# A nanobody against a bacterial HIT family hydrolase

A phenylalanine, carried on a loop close to acidic side chains, marked the site where this nanobody met its target, a bacterial HIT family hydrolase. All structures and outcomes described here were computed, so each verdict reflects a predicted interface and not a measured affinity.

Target sequence: MTIFSKIINREIPSYKIAENDKFYAFLDVFPITHGHVLVVPKMEVDKFYEVPDAYLSEILVFAKPIAKAIEQAFPCNRVGSAIIGIEVPHAHLHLVPINNADDLNFTRGKITVTEDELKTAQEKILAYYRNL

Starting nanobody: DVQLVESGGGLVQPGGSLRLSCAASGFTFDIYAMSWFRQAPGKEREFIGAIRPLANSTMYAVSEKGRFTISRDNSKNTLYLQMNSLRPEDTAVYYCAAIEYGFYPGREENYDYWGQGTLVTVSS

In silico complex, binder last:
Amino acid sequence: MTIFSKIINREIPSYKIAENDKFYAFLDVFPITHGHVLVVPKMEVDKFYEVPDAYLSEILVFAKPIAKAIEQAFPCNRVGSAIIGIEVPHAHLHLVPINNADDLNFTRGKITVTEDELKTAQEKILAYYRNL
Amino acid sequence: DVQLVESGGGLVQPGGSLRLSCAASGFTFDIYAMSWFRQAPGKEREFIGAIRPLANSTMYAVSEKGRFTISRDNSKNTLYLQMNSLRPEDTAVYYCAAIEYGFYPGREENYDYWGQGTLVTVSS
Repeated sequence: MTIFSKIINREIPSYKIAENDKFYAFLDVFPITHGHVLVVPKMEVDKFYEVPDAYLSEILVFAKPIAKAIEQAFPCNRVGSAIIGIEVPHAHLHLVPINNADDLNFTRGKITVTEDELKTAQEKILAYYRNL
Repeated sequence: DVQLVESGGGLVQPGGSLRLSCAASGFTFDIYAMSWFRQAPGKEREFIGAIRPLANSTMYAVSEKGRFTISRDNSKNTLYLQMNSLRPEDTAVYYCAAIEYGFYPGREENYDYWGQGTLVTVSS
């Protein structure tokens, strides 16, 4: 059972952004920029490209309003996206507020975030998300 | 048995540099985020920063002024803390700790494993 499965099952707390019957979205607690969100399928599949088509066809549609909410909640040029999946063997999509390509850097990001900032980020994203 | 063993502490003059190491065993190192904490005499233990399991992406405490750099070598199961421009107020016992990725790293109560600590004394 992966750490993301534990989050989906509420065994570990998360800063939840959105959820439906197939997907769960929450803030990364090691963000590379403020407002970094992870979108995960509610099934434990290691590699993203091995996720069943029924999930793959819907994940970006699920992510779209979340990305729009992030973009409104944070000062950024756009929301960048990445699929990597080496750190946790559970398919996930990164949604990252960026101002330049270098902001989407998973190897050299140095961002400080407090619990209060994570809670504020969650609340800001949710405020915009609920109005979409 | 899980062990985290810090080394590299000692006496150093103000303005000097020191590199701490933390050797890890007994758990899957490359699926854990790793962190450094310190405790000065008479003070509470404070978070210095954390590093993600498989990437060099780090988070530092808000109070960190850019003098410290955290790195890891997963092939050696070792965490490092490079400390530069050391000051007398950096005198503390330095601890490494391991946390599952997904928990907020700034809360010491979230950590599964702790080292015994290594003393750093910054004195002229």

Residues are numbered sequentially along each chain, without an antibody scheme. At the start, the target's F30 was surrounded by the binder's A33 in CDR1, A50, R52 and M59 in CDR2, and Y101 and P105 in CDR3. Each mutant was made from, and compared with, the best design so far, called the incumbent.

## CDR2 between the target's F30 and G109

The first mutant combined S57A and M59Y. S57 had hydrogen-bonded to the backbone of target G109, while M59 had rested against target F30 and V113. The pair was predicted to strengthen binding and was carried forward. A57 only grazed G109, but Y59 lay against target F30, P31, I111 and V113 and hydrogen-bonded to the backbone of F30 and P31. Nearby, binder N56 gained hydrogen bonds to target E87 and the F106 backbone, as binder A55 lost its bond to E87. The gain could have come from the tyrosine, the resettled loop or both.

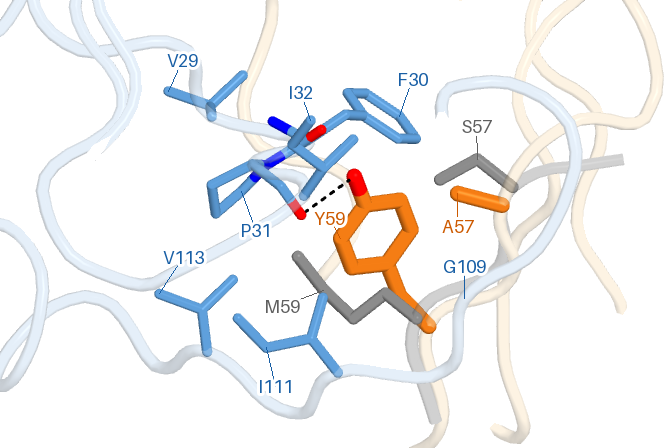
S57A and M59Y, with old side chains in gray, new ones in orange, and target residues including F30, P31, G109 and V113 in blue. Throughout, dashed lines are the polar contacts of just the one model drawn; some don't hold up in repeat predictions, and the text doesn't count them.

A57S alone then restored the serine where alanine had been grazing target G109. This was predicted to weaken binding, and A57 stayed. The serine merely brushed target F106 and R108. Binder N56 lost its new hydrogen bonds, and binder T58 lost its backbone pairing with target I111. In this background, alanine apparently let its neighbours sit better.

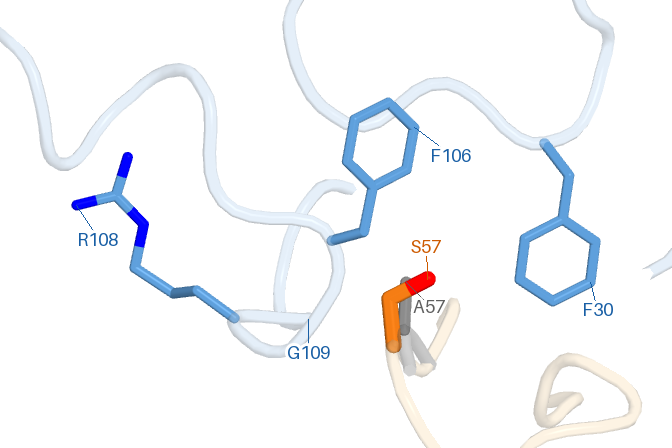
A57S beside target F106, R108 and G109.

## CDR3 at the target's I12

F103W enlarged a CDR3 ring that had touched target I3 and I12. The edit was predicted to strengthen binding, and the mutant became the incumbent. W103 kept I12 and exchanged I3 for target P13. The broader indole probably covered this nonpolar stretch of loop more fully, proline being a good partner for an aromatic face.

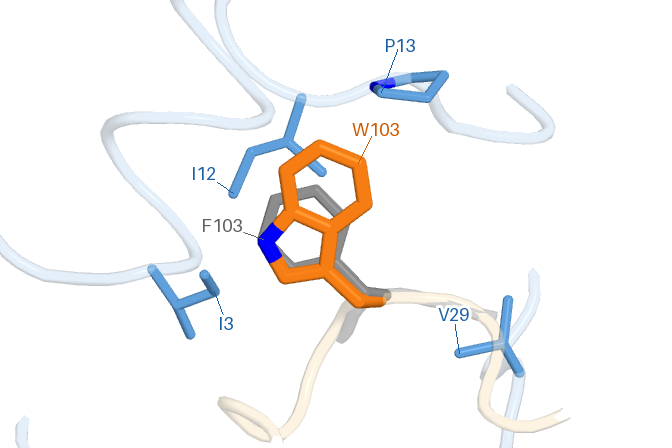
F103W with target I3, I12, P13 and V29.

## Around the target's F30 and E87

A33F and L54N came together. A33 had sat against target F30, and L54 had contacted target I86 and E87, with a hydrogen bond from its backbone to E87. The combination was predicted to weaken binding greatly and was dropped. No reliable arrangement of the complex emerged, so contacts could not explain the loss. Crowding of F30 and loss of the leucine's nonpolar surface were both plausible.

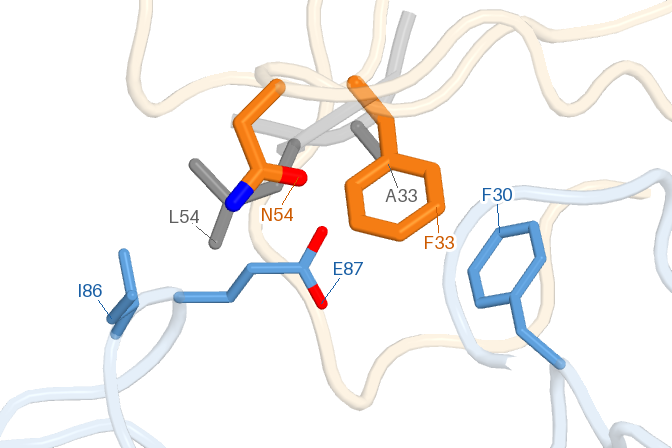
A33F and L54N near target F30, I86 and E87.

In CDR3, G102W replaced a glycine that lay just within reach of target I3, I7 and V29. A large weakening of binding was predicted, and the glycine was kept. The mutant could not be placed on the target with confidence. There may have been no room for an indole, or the loop may have needed a backbone shape that glycine adopts easily.

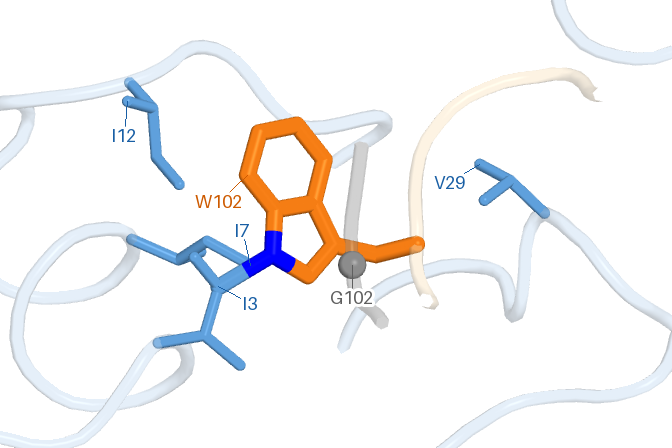
G102W among target I3, I7, I12 and V29.

R52V removed a CDR2 arginine that formed salt bridges with target D28 and E87, hydrogen-bonded to the F30 backbone and leaned on F30 and E87. It was predicted to weaken binding, so the incumbent stood. V52 touched E87 and target K110, binder residues 57 to 59 gained contacts with K110, and binder A50 left F30. These rearrangements seemingly could not replace a positive charge held between acidic groups.

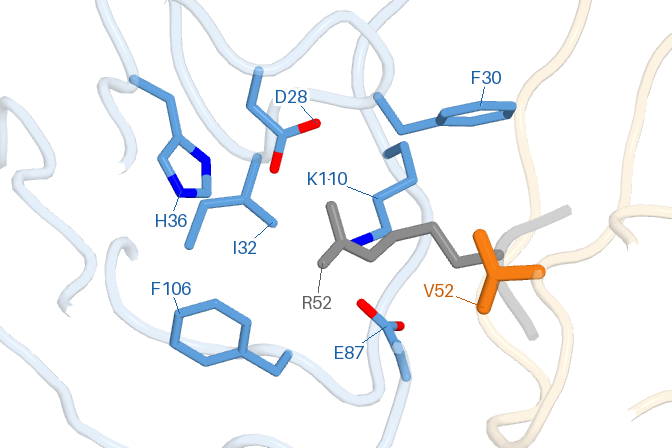
R52V with target D28, F30, E87 and K110.

The next mutant paired L54R with Y59M. L54 had lain against target I86 and E87. Y59, as modelled in this incumbent, touched target I111, T112 and V113 and hydrogen-bonded to the V113 backbone. Together the edits were predicted to strengthen binding, and both were adopted. R54 kept the I86 contact and the backbone bond to E87, while M59 nestled against target F30, I111 and V113. Binder A55 also reached target F106, and binder Y104 settled against target V29 and V113. Arginine may have suited the acidic surroundings, although it formed no salt bridge, or flexible methionine may have eased the fit. Neither edit was tested alone.

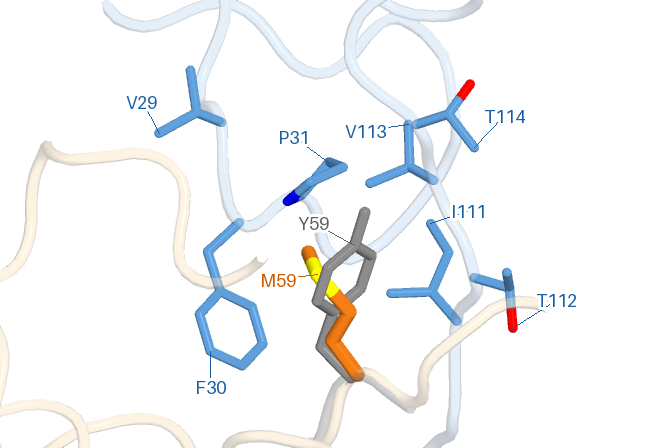
Y59M beside target F30, I111, T112 and V113.

R52K and Y104F followed. R52 had engaged target D28, E87 and F30. Y104, in CDR3, had spread over target V29, V113, T114, E115 and L118, hydrogen-bonding to the V113 backbone. Conservative as they were, the edits were predicted to weaken binding sharply and were not kept. K52 retained the arginine's partners, whereas F104 lost V29 and V113, hydrogen bond included. That suggested a role for the hydroxyl, but binder P53 and R54 also lost interactions with E87, so the lysine may have shared the blame.

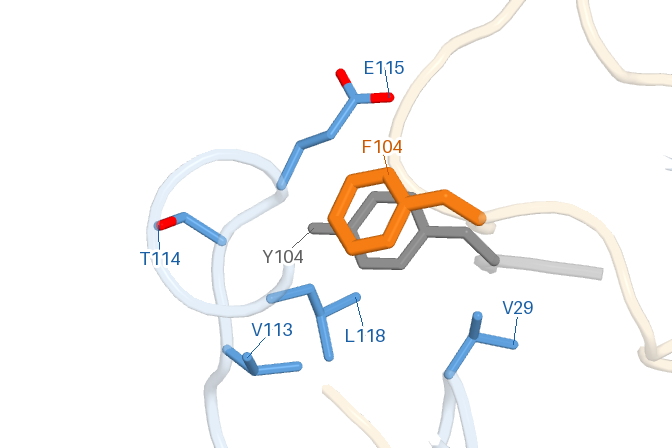
Y104F against target V29, V113, T114, E115 and L118.

## CDR2 along the target's F106 to K110

R52T was combined with A57S, changing the arginine that bridged target D28 and E87 and an alanine that skimmed target F30 and F106 through G109. Predicted binding weakened greatly, and the incumbent remained. T52 hydrogen-bonded to E87 but lost D28 and F30, while S57 bonded to the backbone of target R108 and touched K110. The missing salt bridges were the likelier cause, since threonine has neither the charge nor the reach of arginine.

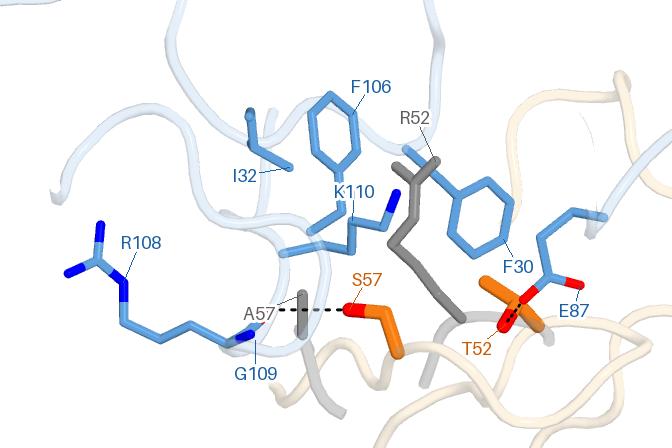
R52T and A57S with target F30, E87, R108 and K110.

A57S was also made by itself in this incumbent, at the alanine lying loosely along target F106 to G109. It was predicted to leave binding about the same and was not adopted. S57 fitted against G109 and hydrogen-bonded to the backbone of F106 and G109. Those bonds may only have repaid the cost of taking a hydroxyl out of water. The earlier penalty for serine thus seemed to depend on the surrounding sequence.

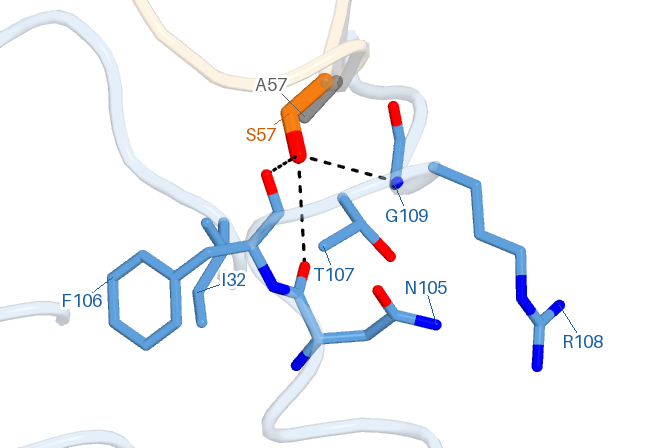
A57S alongside target F106, T107, R108 and G109.

## CDR3, CDR1 and CDR2 at the target's D28 and E87

Y101K replaced a CDR3 tyrosine that hydrogen-bonded to target D28 and pressed against target F30 and V88. The edit was predicted to weaken binding severely, and Y101 was retained. The modelled complex was too uncertain for its contacts to be read. Although lysine could in principle pair with D28, it presumably could not stand in for a ring between nonpolar side chains.

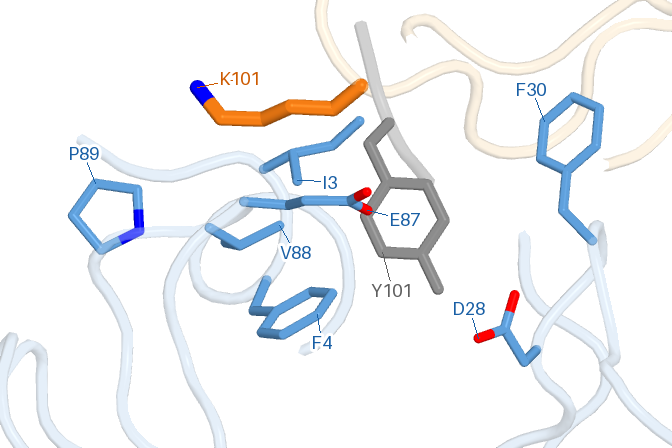
Y101K near target D28, F30 and V88.

Another mutant joined I31T to A57S. Binder I31, in CDR1, had made only glancing contact with target E87, as had A57 with the target's F106 to G109. Predicted binding was essentially unchanged, and the incumbent held. T31 found no stable partner, and S57 again bonded to the F106 and G109 backbone. Since serine alone had been neutral here, the isoleucine appeared to contribute little.

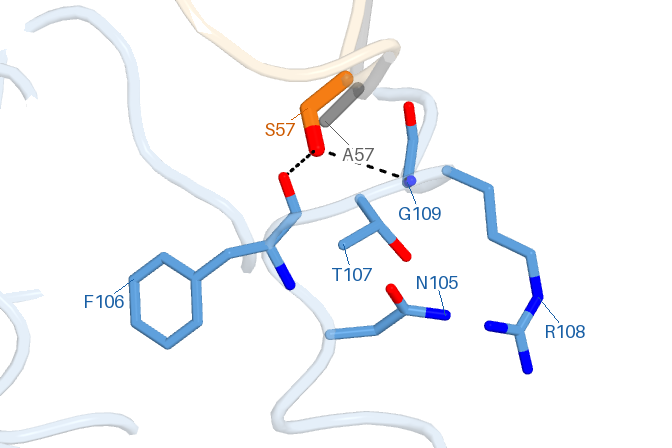
A57S next to the target's N105 through G109.

R52S and A57Q shortened the side chain linking target D28, E87 and F30 and lengthened the one lightly touching F30 and the F106 loop. They were predicted to weaken binding by a wide margin and were discarded. S52 hydrogen-bonded to E87 and Q57 met F30, but the salt bridges vanished, as did the backbone pairing of binder T58 with target I111. Loss of the arginine was again a likely cause, though the glutamine's share could not be separated.

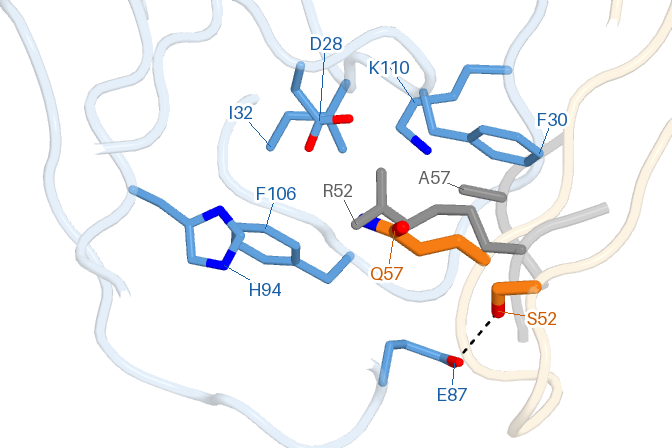
R52S and A57Q with target D28, F30, E87 and F106.

## The CDR3 face, from the target's I12 to L118

P105W put a large aromatic side chain in place of a CDR3 proline that rested on target F30. This was predicted to weaken binding greatly, so the proline stayed. W105 touched target V29, F30, T112 and V113 and hydrogen-bonded to the V29 backbone. In CDR2, however, R54, A55 and T58 lost interactions with target E87, F106 and G109, respectively. The added bulk probably displaced CDR2, and CDR3 may also have missed the proline's rigidity.

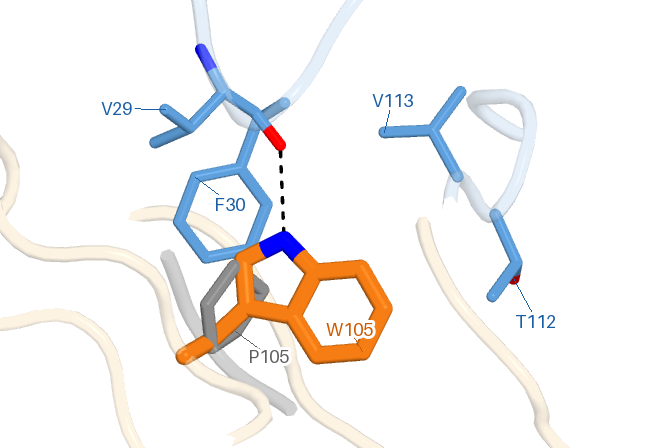
P105W among target V29, F30, T112 and V113.

R52T was next paired with W103L. The arginine had held target D28, E87 and F30, and the tryptophan had covered target I12 and P13. The prediction was for much weaker binding, and neither edit was kept. T52 touched F30 and hydrogen-bonded to E87 without any salt bridge, L103 reached only I12, and binder T58 lost its backbone pairing with target G109 and I111. Losses in both loops plausibly contributed.

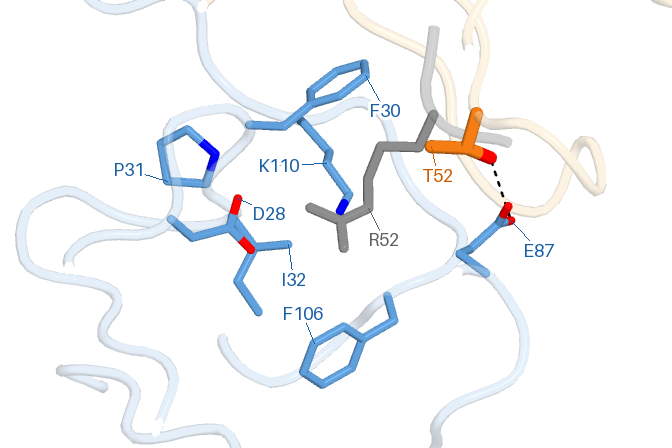
R52T beside target D28, F30 and E87.

I31Y and Y104H altered the CDR1 isoleucine at the fringe of target E87 and the CDR3 tyrosine spanning target V29, V113, T114, E115 and L118. The pair was predicted to weaken binding sharply, leaving the incumbent in place. Y31 picked up target P89. H104 preserved the hydrogen bond to the V113 backbone but lay against E115 alone, and binder M59 slipped away from target I111 and V113. The hydrogen bond therefore seemed insufficient without the larger ring, although an effect of Y31 could not be excluded.

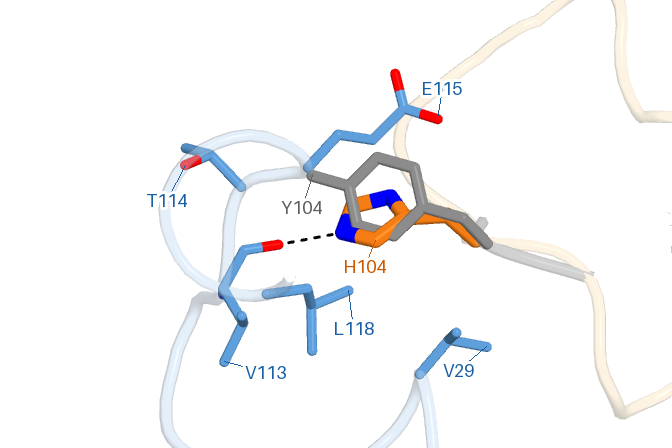
Y104H with target V29, V113, E115 and L118.

## The whole interface

The best design overall was the incumbent established by L54R and Y59M. With methionine restored at position 59, it differed from the start by L54R, S57A and F103W. It was predicted to bind far more strongly than the starting nanobody, and its interface was modelled with moderate confidence.

Best design: DVQLVESGGGLVQPGGSLRLSCAASGFTFDIYAMSWFRQAPGKEREFIGAIRPRANATMYAVSEKGRFTISRDNSKNTLYLQMNSLRPEDTAVYYCAAIEYGWYPGREENYDYWGQGTLVTVSS

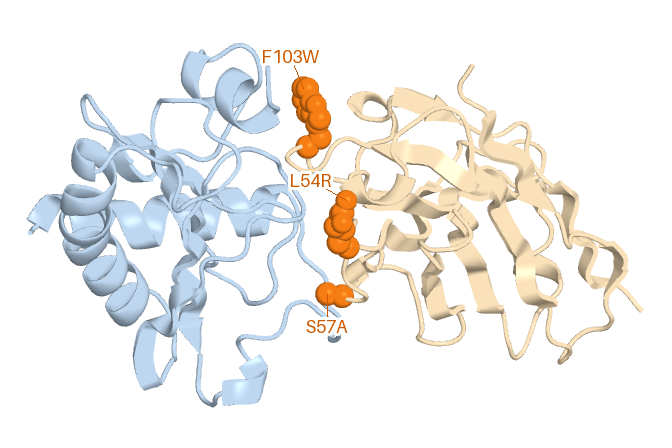
The whole final complex, with the target in pale blue, the binder in pale orange and the side chains that differ from the start as orange spheres.

The predictions favored a binder that enclosed the target's F30 while satisfying the acidic groups beside it. That meant arginine at binder position 52 to bridge target D28 and E87, and tyrosines at 101 and 104, each supplying both a ring and a hydrogen bond. Tryptophan was preferred to phenylalanine at 103, over target I12 and P13. In CDR2, R54 and M59 were favored as a pair, with the backbone of binder residues 58 and 60 bonded along target G109 to T112. Alanine was the safer choice at 57, where serine was at best neutral, while position 31 tolerated threonine.

The predictions disfavored every mutant that replaced the binder's R52, Y101 or Y104, though many carried a second edit. They also argued against bulk at the binder's G102 and P105, and possibly A33, where compact side chains seemed to leave room for the rest of the interface to close around the target.